Q: The target is Adaptor protein ClpS core domain-containing protein, from unclassified Acidobacteriota.

Target sequence: MAGTTLDTDIDRSAKDDLSKLYHVIILNDDDHTFEYVIEMLQAIFGLPYATALAHTVEADSTGSSIVFTTTLKEAEHKRDQIHAYGPDWRLPHSRGSVAALVERAK

Starting nanobody, numbered sequentially along the chain: QLQLVESGGGLVQAGGSMRLSCAASGSIIGKGFGWHRQAPGKQRELVAAIGRSKAIYDDSVKGRFTISRDNTKNTVYLQMNSLKVEDTAVYYCARREFSLGEPYLYWGQGTQVTVSS

A: All structures and binding effects discussed here are computed predictions, and none is a measurement.

Q: The binder's A49, in CDR2, grazes target F34, L53 and V57. Is the A49Y mutant expected to keep, gain or lose binding?

A: It is likely to lose a great deal. The mutant has no reliable placement on the target, perhaps because a tyrosine ring needs more room than this site offers.

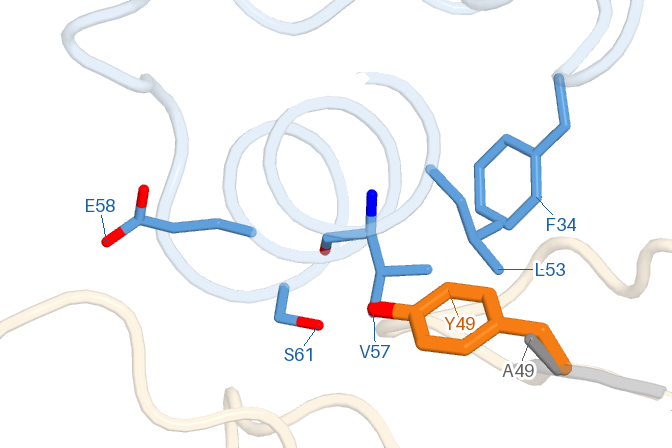
A49Y laid onto the earlier design's pose, with the old side chain gray, the new one orange, and target F34, L53, V57, E58 and S61 blue. The close-ups each come from a single predicted structure, whose polar contacts are dashed; the description keeps to bonds found in a majority of the models.

Q: R96, in CDR3, lightly touches target L53 and A54. What does R96G do to affinity?

A: It raises predicted affinity, and the edit is carried forward. Glycine makes no lasting target contact, so the gain may come from removing a long, charged side chain beside a nonpolar patch.

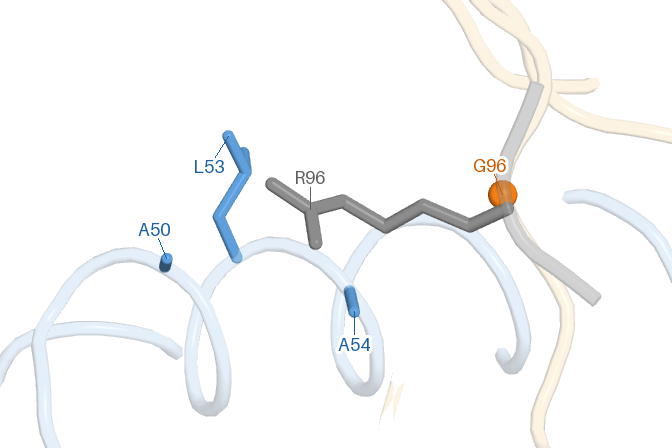
R96G with target A50, L53 and A54.

Q: F98, in CDR3, rests against A54, H55 and E58 on a target helix. Is binding up, down or flat after F98I?

A: Up, by prediction, so F98I joins R96G. Isoleucine keeps the packing against target A54 and H55, and the binder's P103 gains contact with target A50. A smaller, branched hydrophobic side chain may let the loop settle better along the helix.

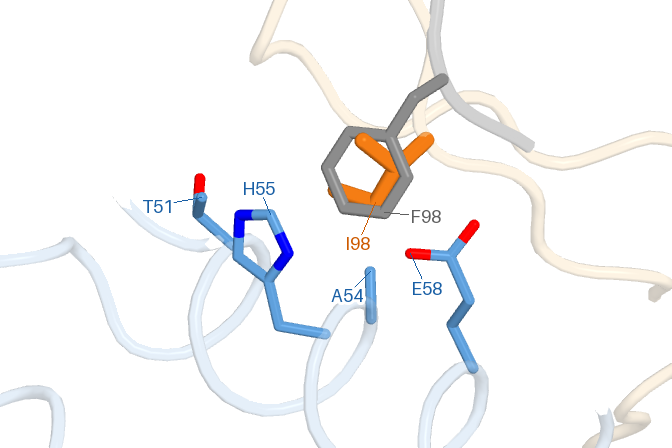
F98I with target T51, A54, H55 and E58.

Q: The binder's A55, in CDR2, just reaches target F34. Does binding rise after A55G?

A: No, it is predicted to fall sharply. Glycine retains the same faint contact, so the contacts do not explain the loss. Its flexibility might loosen CDR2.

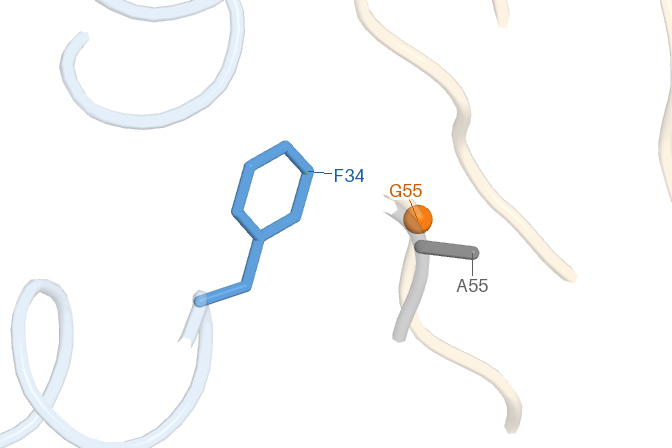
A55G with target F34.

Q: Back at the binder's A49, which skims target F34, L53 and V57, does A49F retain, exceed or fall short of the binding of the best design so far?

A: It falls far short in the prediction, although phenylalanine does press against target V57. Taken with tyrosine, this suggests that an aromatic ring is too bulky here.

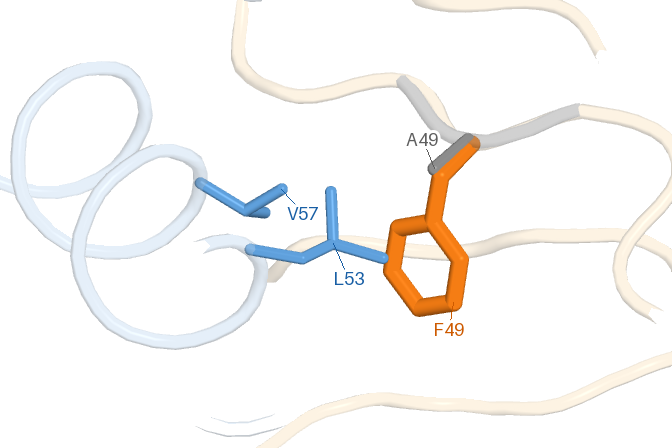
A49F with target L53 and V57.

Q: I98, in CDR3, sits against target A54 and H55. Should I expect I98E to keep, gain or lose binding?

A: Expect a large loss. Glutamate finds no stable contact, and the binder's P103 loses its packing against target A50. A negative charge probably suits this spot poorly, with target E58 nearby.

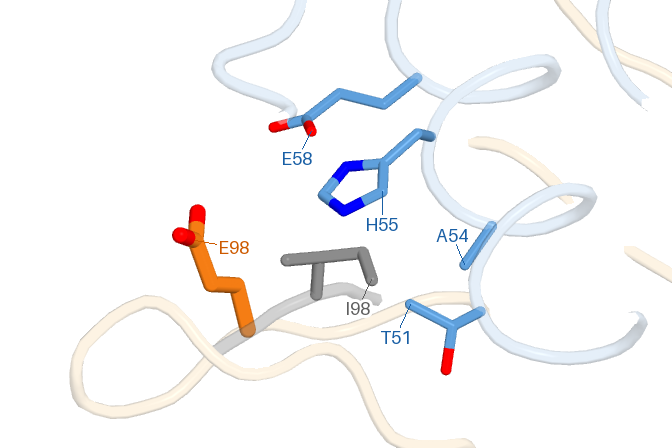
I98E with target T51, A54, H55 and E58.

Q: What happens to affinity if I98S replaces that same isoleucine on target A54 and H55?

A: Predicted affinity drops steeply. Serine still meets both residues and forms hydrogen bonds to target H55 and E58. These bonds compete with water and apparently cannot make up for isoleucine's nonpolar surface.

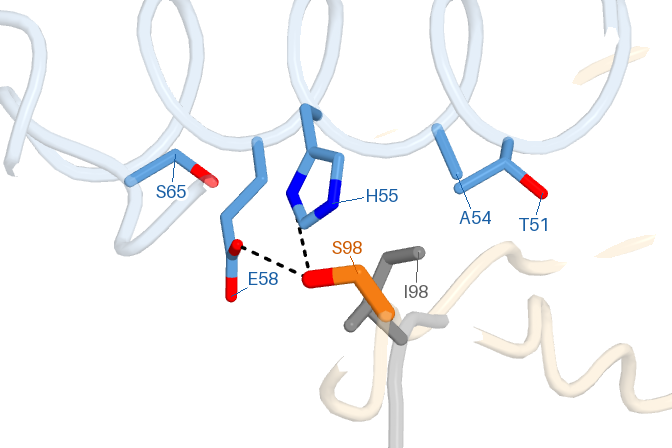
I98S with target T51, A54, H55, E58 and S65.

Q: G32, in CDR1, brushes target V57 and S61. Up, down or flat after G32I?

A: Computed binding is far down, and no dependable bound arrangement emerges. The backbone may lie too close to the target helix to admit a branched side chain.

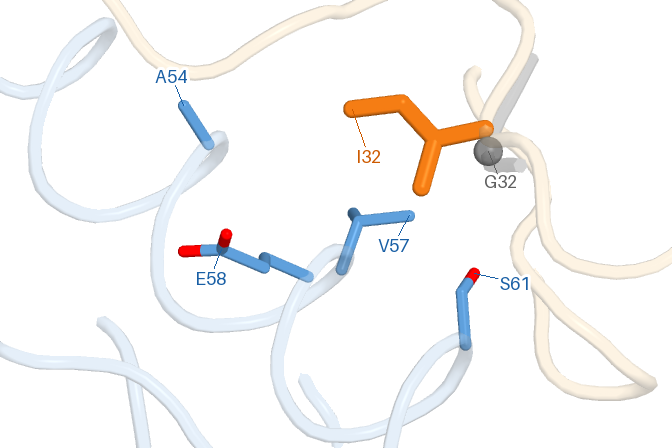
G32I with target A54, V57, E58 and S61.

Q: G32S puts a smaller side chain on that glycine beside target V57 and S61. Does binding rise?

A: No, modelled binding falls heavily. Serine packs against target V57, but even this small addition may disturb the close fit, or a backbone shape that favors glycine.

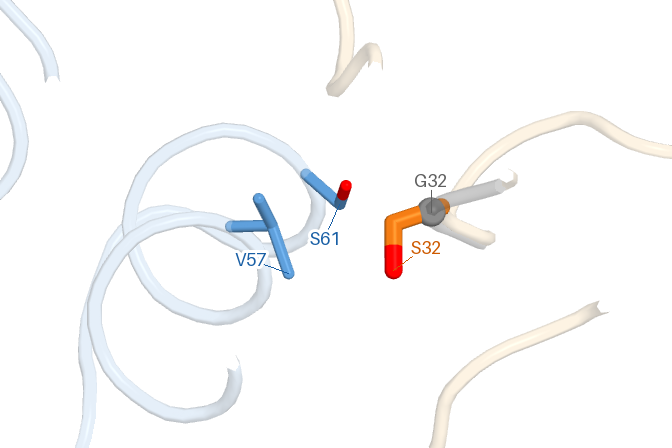
G32S with target V57 and S61.

Q: G101, in CDR3, has a glancing contact with target T51. Does G101S match, exceed or fall short of the best design so far?

A: It falls far short in predicted binding. Serine holds no consistent target contact, and the binder's P103 loses its packing against target T51. Glycine may allow a turn that positions the proline.

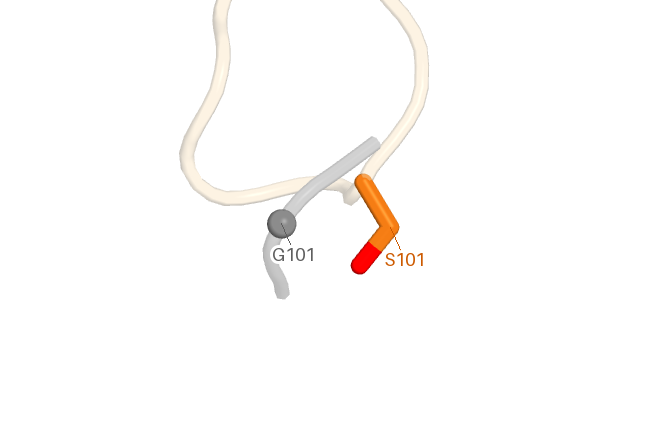
G101S, with no target residue near enough to be drawn.

Q: The binder's G51, in CDR2, lightly contacts target F34, V57, D60 and S61. Is G51W likely to keep, gain or lose binding?

A: Likely to lose much of it. The mutant cannot be placed on the target with confidence. Glycine lies close to several target residues, which probably leaves no space for tryptophan.

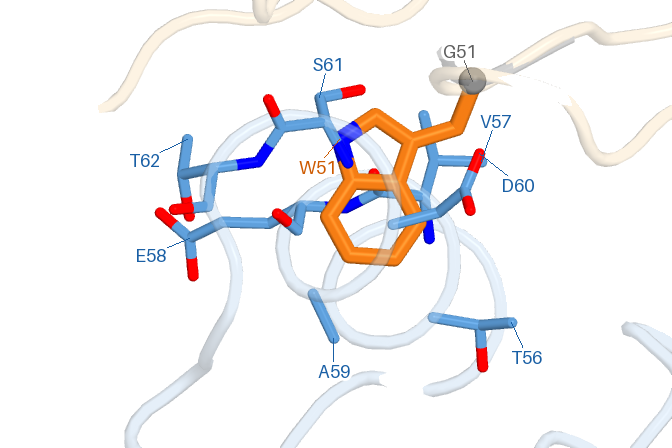
G51W laid onto the earlier design's pose, with target T56, V57, E58, A59, D60, S61 and T62.

Q: K31, in CDR1, only grazes target S61. What does K31N do to affinity?

A: It leaves predicted affinity about the same, and K31 stays. Asparagine touches target S61 just as lightly, suggesting that lysine's charge and length contribute little.

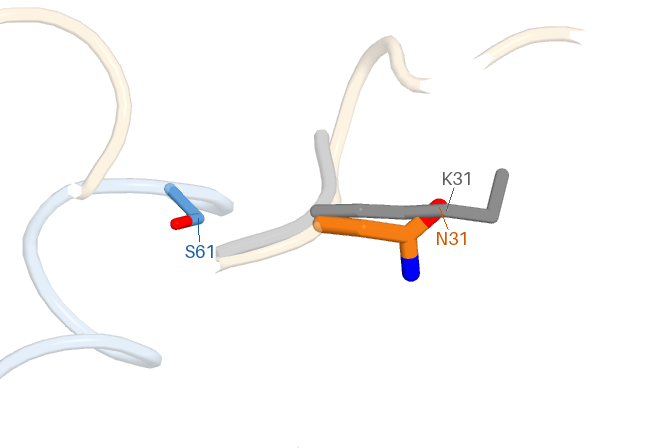
K31N with target S61.

Q: Returning to the binder's I98, packed against target A54 and H55, is binding up, down or flat after I98Q?

A: Far down, as modelled. Glutamine instead lies against target E58 and forms a hydrogen bond to it, while the binder's P103 shifts from target A50 and T51 to A54. The polar side chain seems to draw the loop into a less favorable position.

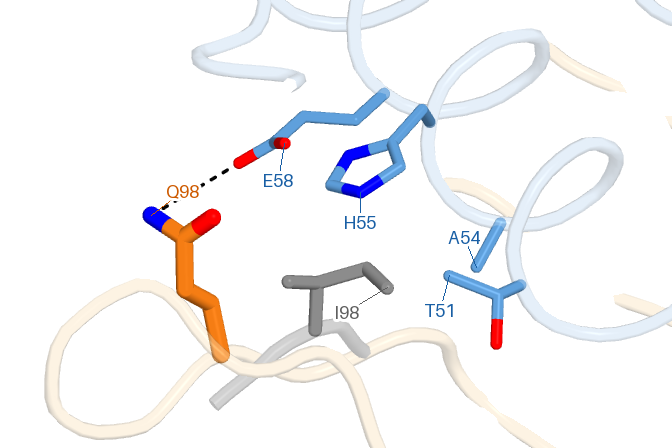
I98Q with target T51, A54, H55 and E58.

Q: The binder's A55 makes marginal contact with target F34. Does binding rise after A55S?

A: No, it is predicted to stay roughly flat, so alanine remains. Serine keeps that light contact. Since serine is tolerated and glycine is not, a small side chain may be enough to steady CDR2.

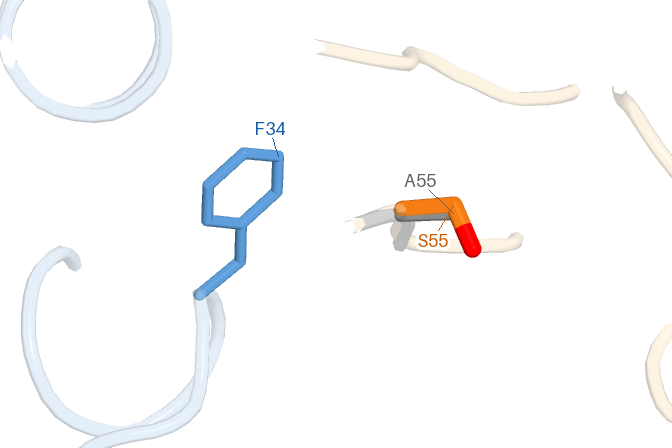
A55S with target F34.

Q: The binder's F33, in CDR1, scarcely meets target V57. Does F33S retain, exceed or fall short of the binding of the best design so far?

A: It is expected to fall far short, and its position on the target is uncertain. So faint a contact hardly explains the loss. The ring may instead support the nanobody's own loops.

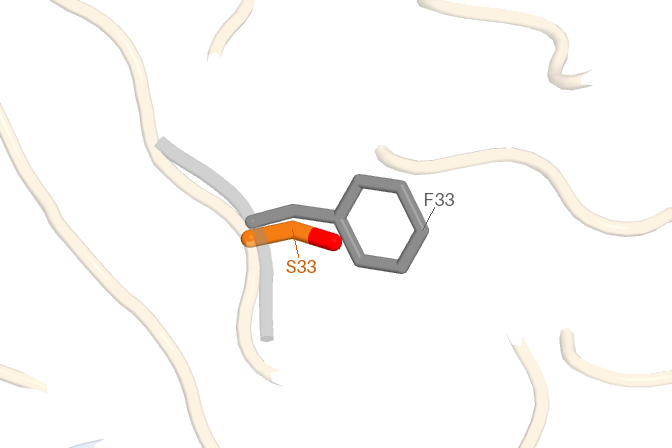
F33S, with no target residue close enough to show.

Q: G96, in CDR3, has no lasting contact with the target. Is G96L expected to keep, gain or lose binding?

A: It is likely to gain a great deal, and this mutant becomes the best design so far. Leucine packs against target L53, and the binder's I98 adds contacts with target T51 and E58. Leucine plausibly fills space that glycine leaves empty, without bringing arginine's charge to a nonpolar patch.

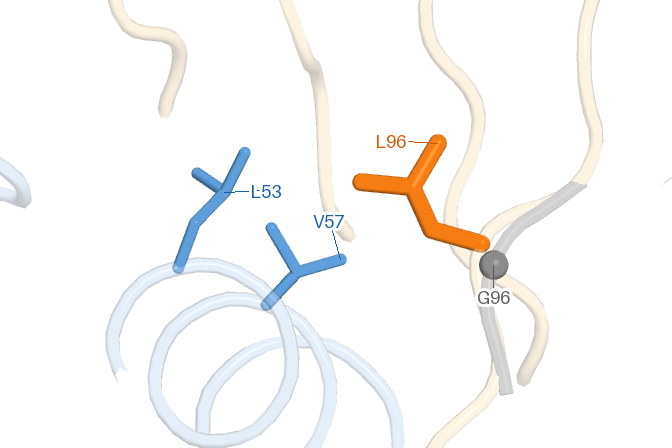
G96L with target L53 and V57.

Q: In this design the binder's G32 still brushes target V57 and S61. What does G32K do to affinity?

A: It greatly reduces predicted affinity, leaving no trustworthy placement. Nonpolar, small polar and charged replacements all fare badly, which points to a constraint of space or backbone shape.

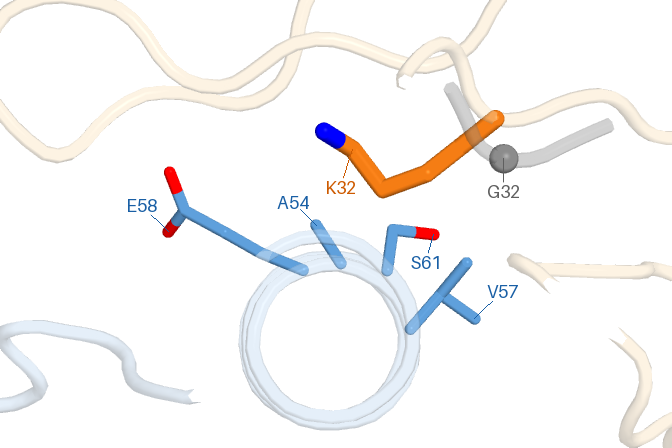
G32K with target A54, V57, E58 and S61.

Q: The binder's I98 now lies against target T51, A54, H55 and E58. Up, down or flat after I98K?

A: Sharply down, by prediction. Lysine packs only against target H55 and forms no salt bridge with target E58. As with the other polar replacements, lost hydrophobic fit is the likely cause.

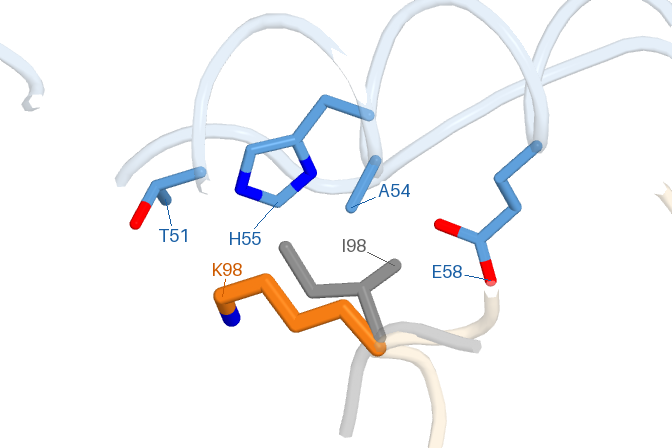
I98K with target T51, A54, H55 and E58.

Q: E97, in CDR3, just touches target A54. Does binding rise after E97S?

A: No, computed binding falls. Serine has the same slight contact, so the interface offers no clear explanation. Glutamate may help hold CDR3 in shape.

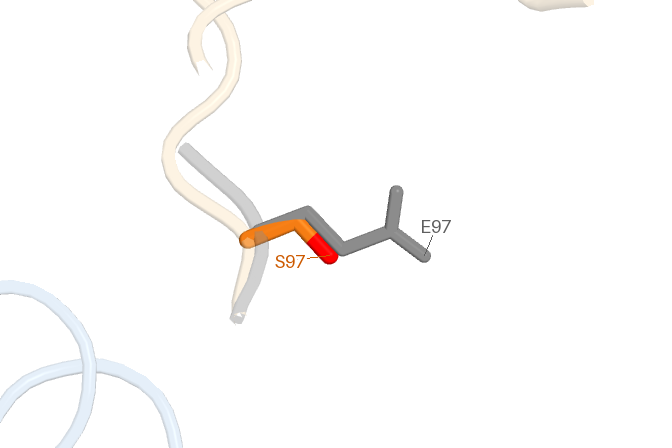
E97S, with no target residue near enough to appear.

Q: Which design is best overall?

A: The one carrying R96L, reached by way of glycine, and F98I. Its predicted binding is far better than that of the starting design, and its interface is modelled with confidence.

Its sequence: QLQLVESGGGLVQAGGSMRLSCAASGSIIGKGFGWHRQAPGKQRELVAAIGRSKAIYDDSVKGRFTISRDNTKNTVYLQMNSLKVEDTAVYYCARLEISLGEPYLYWGQGTQVTVSS

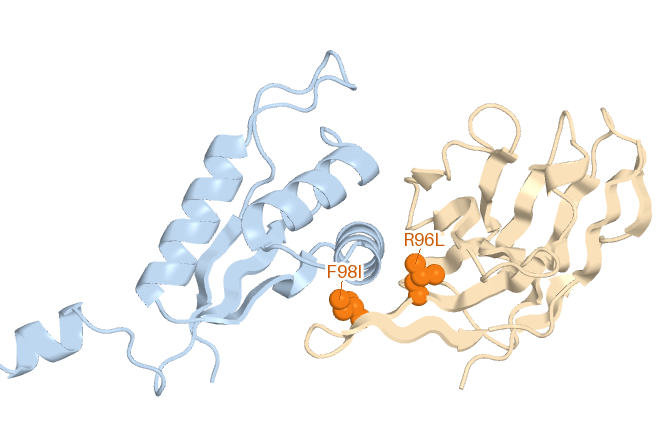
The whole final complex, with the target pale blue, the binder pale orange, and the changed side chains L96 and I98 as orange spheres.

Q: What does this target want from a binder?

A: The predictions favor nonpolar CDR3 side chains along the target helix: L96 against target L53, I98 against target T51, A54, H55 and E58, and P103 against target A50 and T51. Of the side chains tried at 96 and 98, medium-sized aliphatic ones do best.

CDR2 supplies much of the remaining modelled interface. The binder's R52, S53 and K54 make backbone hydrogen bonds with target D60. K54 also bonds to the backbone of target D29 and H32 and rests against target F34 and D60. The binder's I56 covers target F34 and E35, and framework K62 forms a salt bridge with that E35. No mutant tests these binder positions, so their best side chains remain unknown.

The predictions also favor keeping the binder's glycines at 32, 51 and 101, alanine at 49, alanine or serine at 55, and F33 and E97, while position 31 accepts lysine or asparagine. They argue against aromatic bulk at 49 and 51, arginine at 96, and polar or charged side chains at 98, even those that add hydrogen bonds.